Editing a minibinder against a DUF4304 protein

The target is a DUF4304 domain-containing protein from Bacteroidota, and the sequence used here may be just one domain of it. Its site spans several strands and the loops and helices around them, mixing hydrophobic, polar and charged side chains. All structures and binding outcomes here are computed predictions, and none has been measured in an assay.

Target sequence: MENTRQPTPRELITTSITETLLEPLIQSGFTFSKSSLTFKRNSGDFTQNITFQLNRYNETGISAEFRTIWSITSKAYSKWYKVKYGTKPLNDHIFTEPDWNIENWEFPVINNKQEYHFQIIEETQRPEVLTILKNNILNIGILTLNHFSNWENAANNLLSKNSDHHKASDFFQLAGNPEKSLQALQKGLDYWKQHPKASNPEDLDEIHKRLF

Starting binder sequence: MEEDDFTFDLSTLEEDFEELKELFEALSEEFRSMPDEDEEEKEMWREFLREFFEDIEELEEELE

Computed backbone of the complex, before any changes:
């Protein structure tokens, strides 16, 4: 007797998410949208998001591969920005990383090969892959979201990557630290002077607006 | 498994689409801020962003 229909990659992944992750994440205060494959939770001034991104080249019966994207947004930032500068910000993202950039994040090792995504098409490997994913989310990802749902920590994260110094400056203002806010702008100005080929014209322009 | 149990709410789908676009723009901003010295990581990001952009375009066509 043959199995009459194989699930599509989206069906298989959605089922796996709901069976493995839905209950523990709801217990942590998340809600889930099947249309965007996103878990969302409010934490003070911050909205925490876990988005499942499916591989575009998935094919029924052949591949059901995905990655996770971790982000924090804040309406408080948008409101503060409008009061401070009279316009809305480019975006209200406080923290945004694909899972391979999350510290300590683990990907499966399949047939002695390190992977950088989650593949669940093979029924025999699926439970192990989903266990790794579940442990990552509950023990690493949520802690990361909680850590960066903090203005000063989010600002320091941007500075450690030498990215968006103007935004780090704004986050220090929201944290009540105008001294570190000014230092972030100065660091960004110095950094881009020393890296002219790597110049980020949006960050540099926004730094100038805040300093001058 | 009943496929018709998925009810698409157009207002929810449009909100989810706008959130996905904002996520893509935020990831793109991070990529543009990366130093050129990280060539291997930049190539990984280019592949990731290209795939995401194609997903955004496909979803946009479905909404229109």
């Amino acid at each position: 007797m043959e199995n009459t229909r194989q699930p599509t990659p989206r069906e298989l992944i959605t089922t796996s998410i709901t069976e493995t992750l839905l209950e523990p994440l709801i217990q942590s205060g998340f809600t889930f949208s099947k249309s965007s494959l996103t878990f969302k939770r409010n934490s003070g001034d911050f909205t925490q998001n876990i988005t499942f991104q499916l591989n575009r080249y998935n094919e029924t019966g052949i591949s059901a591969e995905f990655r996770t994207i971790w982000s924090i947004t804040s309406k408080a930032y948008s409101k503060w920005y409008k009061v401070k500068y009279g316009t809305k910000p480019l975006n209200d993202h406080i923290f945004t990383e694909p899972d391979w950039n999350i510290e300590n994040w683990e990907f499966p090792v399949i047939n002695n090969k390190q992977e950088y995504h989650f593949q669940i098409i093979e029924e025999t490997q699926r439970p192990e892959v989903l266990t790794i994913l579940k442990n990552n989310i509950l023990n690493i990802g949520i802690l990361t979201l909680n850590h960066f749902s903090n203005w000063e920590n989010a600002a320091n994260n941007l500075l450690s990557k030498n990215s968006d110094h103007h935004k780090a400056s704004d986050f220090f203002q929201l944290a009540g630290n105008p001294e570190k806010s000014l230092q972030a702008l100065q660091k960004g100005l110095d950094y881009w002077k020393q890296h002219p080929k790597a110049s980020n014209p949006e960050d540099l322009d926004e730094i100038h607006k805040r300093l001058f | 498994m009943e496929e018709d149990d998925f009810t698409f709410d157009l207002s929810t789908l449009e909100e989810d689409f706008e959130e996905l676009k904002e996520l893509f723009e935020a990831l793109s901003e991070e990529f543009r801020s990366m130093p050129d010295e990280d060539e291997e990581e930049k190539e990984m990001w280019r592949e990731f962003l290209r795939e995401f952009f194609e997903d955004i375009e496909e979803l946009e066509e479905e909404l229109e």

The 64-residue binder meets the site with its second and third helices. Every edit is made to the binder, and each mutant is compared with the incumbent, the best design so far.

1. E30→Q removes a charge from helix 2, where the glutamate forms a salt bridge with target K161 but also sits near the acidic target E97. Does the edit raise predicted binding? It doesn't; binding is flat, and the starting design remains the incumbent. Q30 gives up the salt bridge and hydrogen-bonds to target E97, so the lost attraction and the relieved repulsion may cancel.

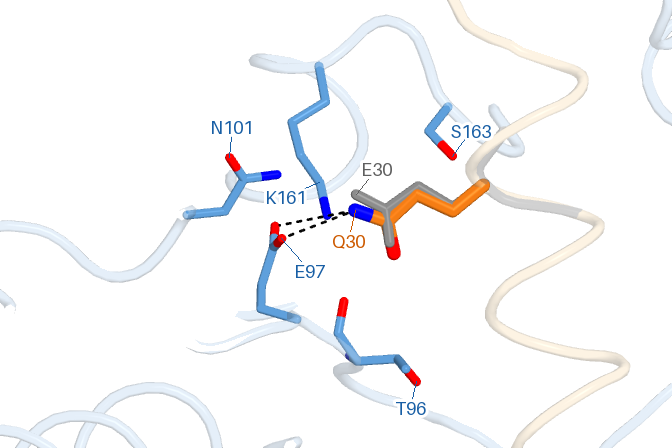
E30→Q beside target E97 and K161, with the old side chain gray, the new one orange and target residues blue. In every panel, a dashed line is a polar contact in that particular model; the text goes by what most predictions agree on, which may be fewer bonds.

2. E51→D shortens a helix 3 side chain that only grazes target Q53 and R67. Can you order it without worrying about losing binding? Yes, binding is predicted to improve, and this mutant becomes the incumbent. D51 forms a salt bridge with target R56 and hydrogen-bonds to that residue's backbone and to target N55, while its own backbone bonds to target Q53. The shorter side chain seems to fit better against this loop.

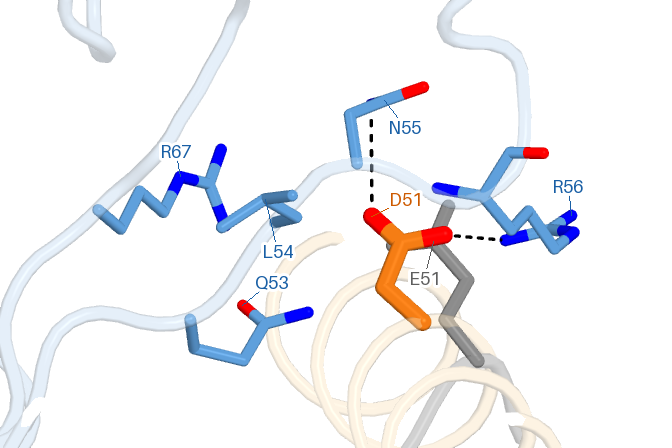
E51→D with target Q53, N55, R56 and R67.

3. D16→T/F48→H edits both helices. D16 hydrogen-bonds to target S33 and S35, and F48 lies against target Q53, I69, P98 and W100. Would dropping this mutant from the panel mean missing a better binder? No, drop it; predicted binding falls sharply, and no reliable pose emerges. Histidine may be too polar for this largely hydrophobic patch, or threonine may fail to hold the serines. The pair cannot tell us which.

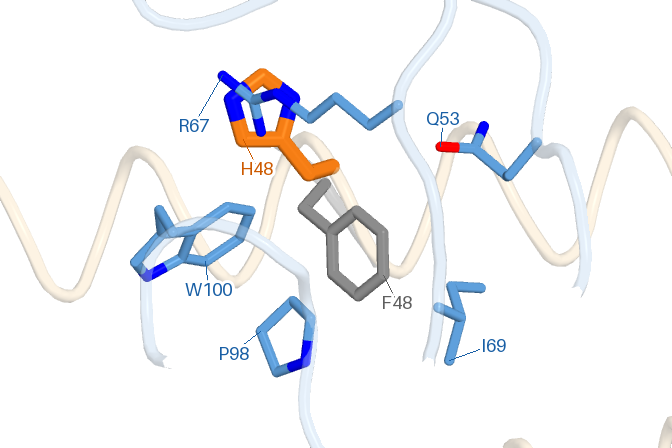
F48→H laid onto the incumbent's pose, with target Q53, I69, P98 and W100.

4. E29→D/F52→L trims two side chains. E29 sits near the acidic target D164 and E202, and binder F52 rests on target Q53 and I69. Does the pair raise predicted binding? It doesn't; little changes, and the incumbent stays. D29 is still close to target E202, and L52 keeps the phenylalanine's partners. Position 52 apparently does not need an aromatic ring.

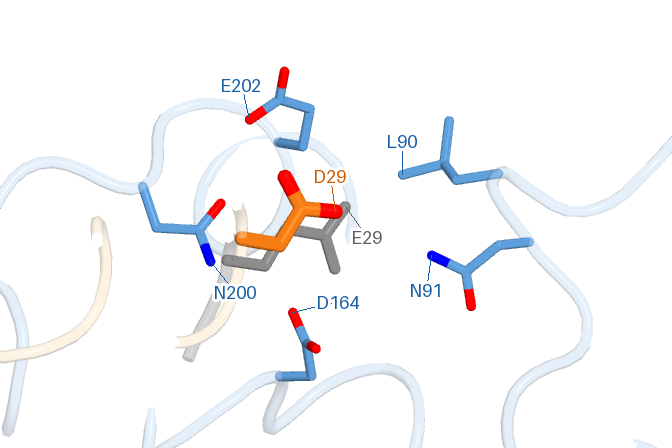
E29→D with target D164, N200 and E202.

5. L23→N puts an amide in helix 2 where leucine nestles among target T51, I69 and H93. Can you order it without risking binding? No, predicted binding drops steeply, and the mutant has no dependable pose. This single edit points to L23 as an anchor. Asparagine probably loses the hydrophobic contact and is costly to bury without hydrogen-bond partners.

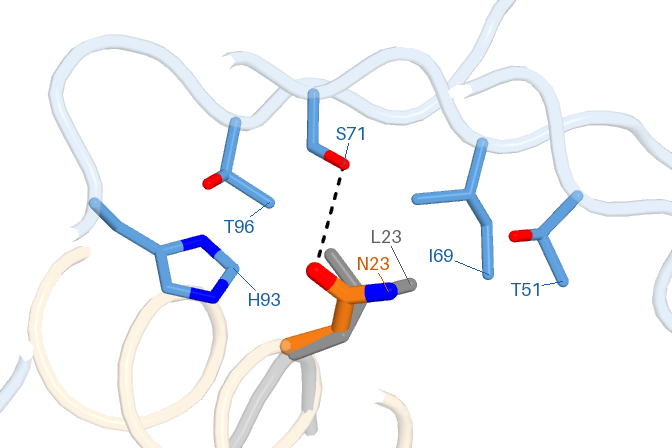
L23→N with target T51, I69 and H93.

6. F48→L/D55→Q changes helix 3 twice. F48 covers target Q53, I69, P98 and W100, and D55 hydrogen-bonds to the backbone of target L54. Would dropping this mutant mean missing a better binder? Yes, keep it; predicted binding is far stronger, and both edits pass into the new incumbent. L48 keeps the ring's partners except target P98. Q55 bonds to the backbone of target F52 and L54 and lies along target Q53 and L54. Nearby, binder F52 gains contact with target T51, and binder L59 with target S35. Glutamine can both donate and accept hydrogen bonds, which may suit an exposed strand backbone, but neither edit can be credited alone.

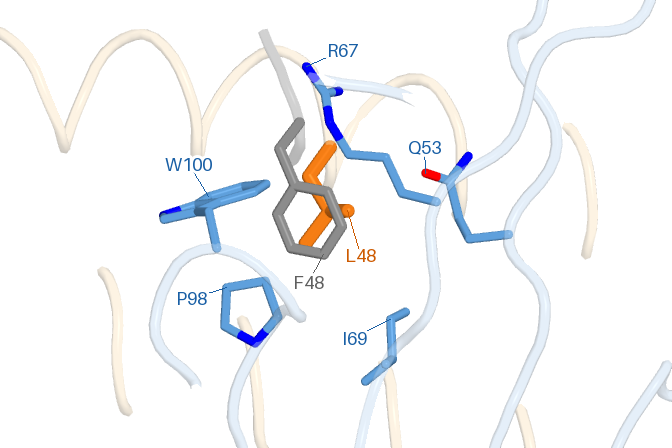
F48→L with target Q53, I69, P98 and W100.

7. E22→I/D51→A removes two acids. E22 lies near the like-charged target D92, and D51 engages target N55 and R56. Does this raise predicted binding? It doesn't; binding holds level, so neither edit is kept. I22 only brushes target N91 and H93. A51 still touches target R56, and binder E54 takes over the salt bridge. That substitution, or relief of repulsion at 22, may offset the loss. The earlier gain at 51 could also owe more to shortness than to charge.

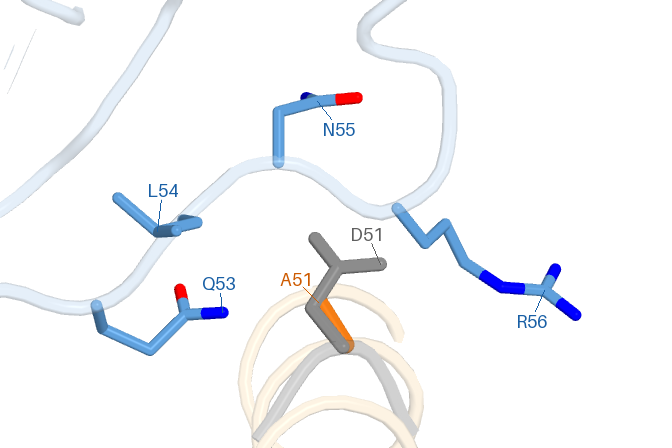
D51→A with target N55 and R56.

8. E54→K reverses the charge of a helix 3 residue that leans on target R56. Can you order it without losing binding? Yes, binding is expected to hold steady, though the incumbent stays. K54 leans on the same arginine. The contact seems indifferent to charge, perhaps because the side-chain tips can point into water.

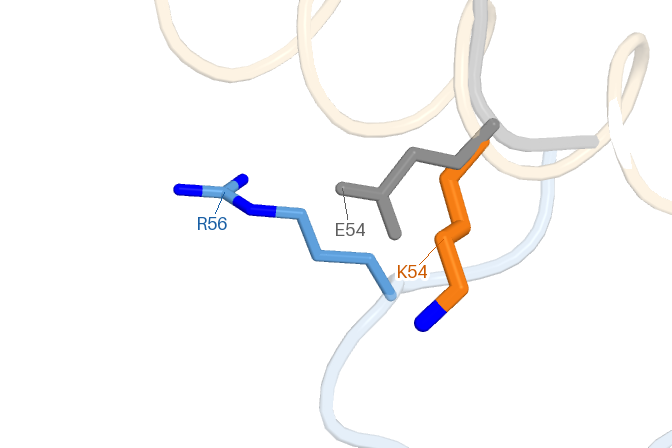
E54→K with target R56.

9. E29→L puts a hydrophobic residue where glutamate sits near target D164 and E202. Would dropping it mean missing a better binder? No, it is predicted to bind about the same, and is not kept. L29 sheds the like-charge pairings and touches target N200. Since glutamate, aspartate and leucine all fare alike, this position probably contributes little.

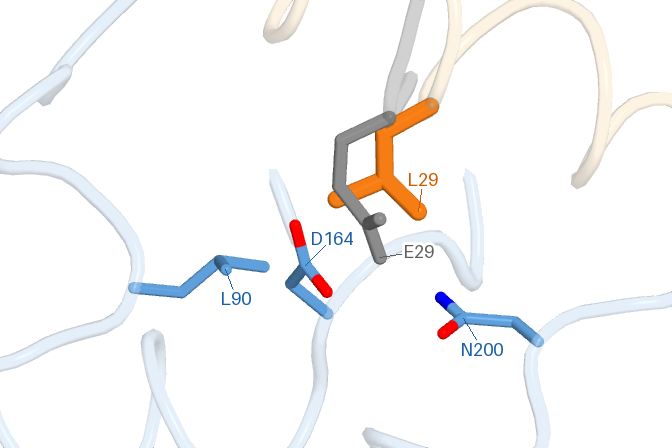
E29→L with target L90, D164 and N200.

10. L27→V/L48→T shortens two leucines. L27 contacts target I69 and T96, and L48 contacts target Q53, I69 and W100. Does the pair raise predicted binding? It doesn't; it lowers it. V27 hardly reaches its old partners. T48 hydrogen-bonds to target W100 and, through its backbone, to target Q53, but leaves target I69. Binder F52 also loses target T51 and Q53. The new polar bonds seem a poor trade for hydrophobic cover, though the blame cannot be divided between the edits.

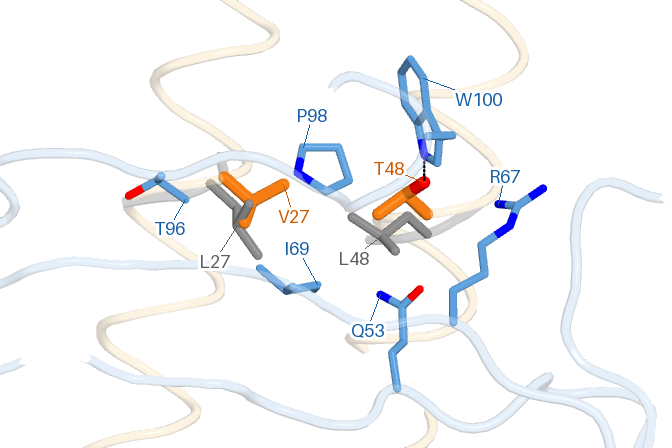
L27→V/L48→T with target Q53, I69, T96 and W100.

11. E19→M/R50→H replaces two charged residues. E19 forms a salt bridge with target K40, and R50 lies against the similarly positive target R56. Can you order it without losing binding? Yes, predicted binding is about unchanged, and the incumbent stays. M19 settles against target T38, and H50 hydrogen-bonds to target R56. Either both positions are tolerant, or a gain at one hides a loss at the other.

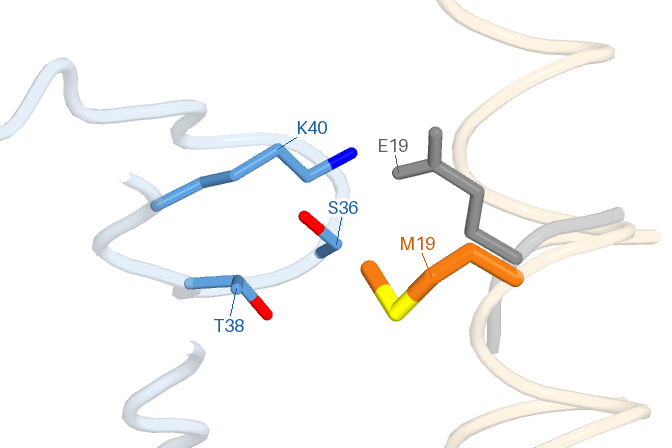
E19→M with target S36, T38 and K40.

12. D36→E/Q55→D edits a loop residue with no lasting target contact, along with the glutamine that bonds to the backbone of target F52 and L54. Would dropping it mean missing a better binder? No, drop it; predicted binding declines heavily. E36 touches target K197, while D55 keeps only the bond to target L54. The contacts of binder F52 with target T51 and binder L59 with target S35, which arrived in mutant 6, disappear. This suggests that Q55 helps seat helix 3, although the loop edit may share responsibility.

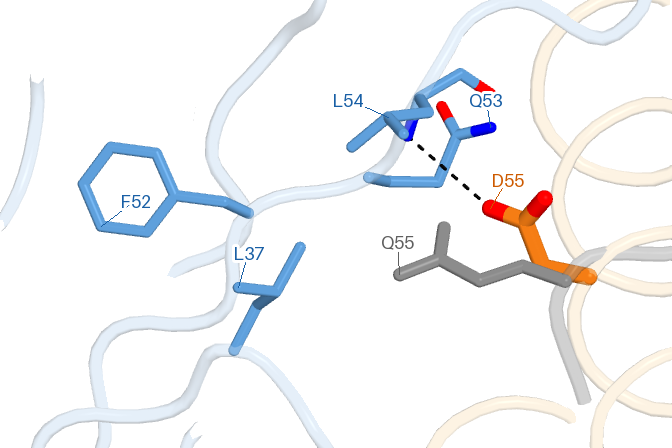
Q55→D with target F52, Q53 and L54.

13. P35→W puts a large ring in the loop between helices 2 and 3, where proline just skims target Y191 and A198. Does it raise predicted binding? It doesn't; it lowers it greatly, leaving no trustworthy pose. Such faint contacts do not explain the loss. Proline may shape the loop that positions the helices, or tryptophan may simply not fit.

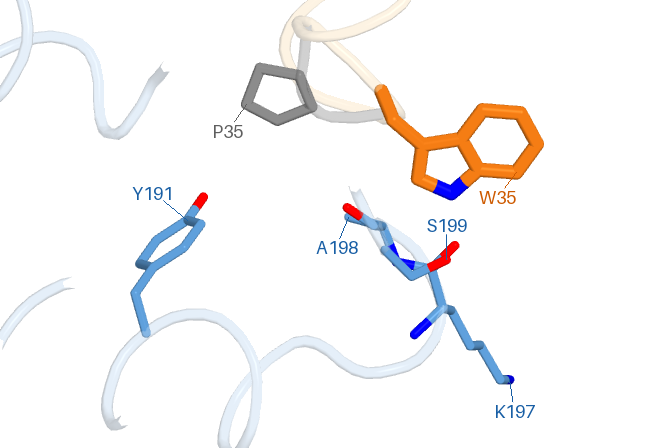
P35→W laid onto the incumbent's pose, with target Y191, K197, A198 and S199.

14. E54→D shortens the acid that rests against target R56. Can you order it without losing binding? Yes, modelled binding holds steady, and the incumbent stays. D54 keeps the contact, as lysine did, so neither length nor charge appears to matter much here.

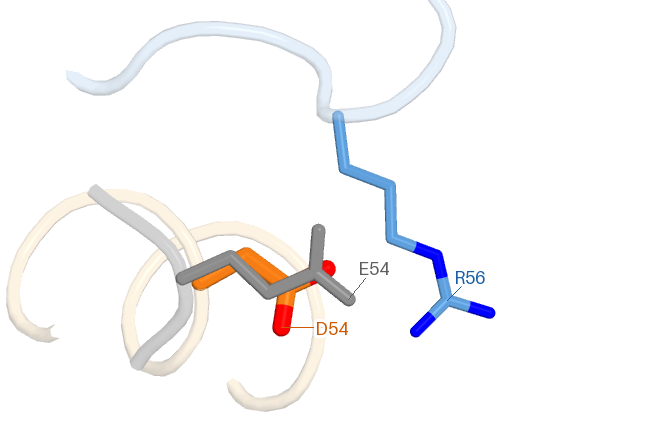
E54→D with target R56.

15. L20→N/E41→H alters a helix 2 leucine that touches target S36 and a helix 3 glutamate that hydrogen-bonds to target N101. Would dropping it mean missing a better binder? No, drop it; predicted binding declines. N20 scarcely meets target S36 and T38, and H41 loses the hydrogen bond and only grazes target W100. Binder F52 also slips off target T51, and Q55 touches target L54 less closely. Either edit could have loosened the interface.

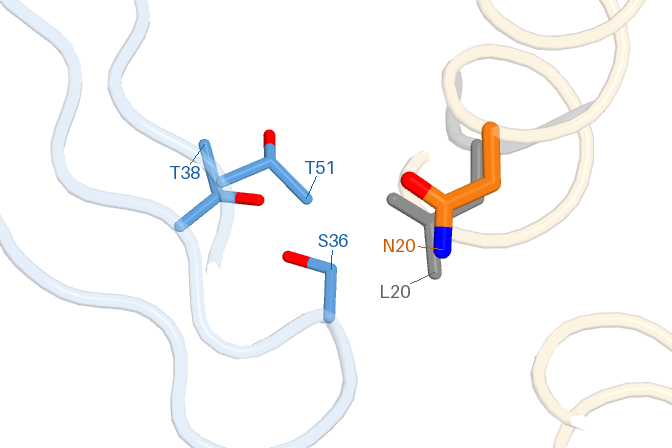
L20→N with target S36, T38 and T51.

The best design overall is mutant 6, carrying E51→D/F48→L/D55→Q. It is predicted to bind far better than the starting design, and its interface is modelled with confidence.

Final binder sequence: MEEDDFTFDLSTLEEDFEELKELFEALSEEFRSMPDEDEEEKEMWRELLRDFFEQIEELEEELE

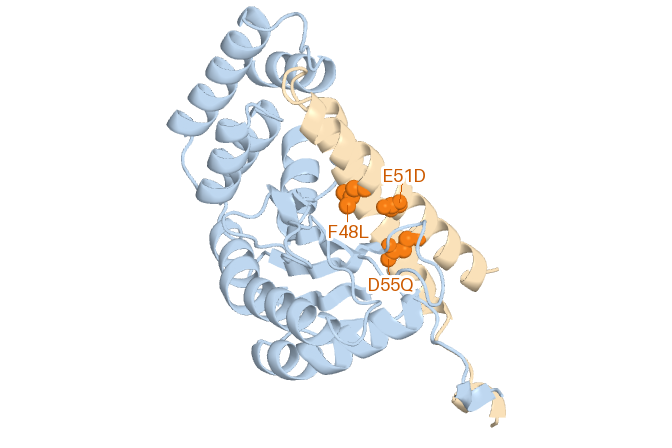
The final complex, with the target pale blue, the binder pale orange and the side chains that differ from the start as orange spheres.

The predictions favor hydrophobic cover over target T51, I69, T96 and W100. Binder L23 is the clearest anchor, supported by leucines at 27 and 48 and by phenylalanine or leucine at 52. M44 and W45 also rest on target W100, but are untested. Along the target stretch from F52 to R56, the predictions favor a short residue at binder position 51, such as aspartate, and glutamine at 55 to pair with the backbone. Binder positions 29 and 54 accept varied side chains, and 19, 22, 30 and 50 each tolerate the one replacement tried.

The results argue against asparagine at binder position 23 and tryptophan in place of P35. They also caution against polar residues at 20 and 48, a shorter residue at 27, aspartate at 55, and replacing D16 or E41, though that evidence comes only from paired edits. Removing like-charge pairings brings no clear predicted gain, so preserve the hydrophobic center and the backbone hydrogen bonds first.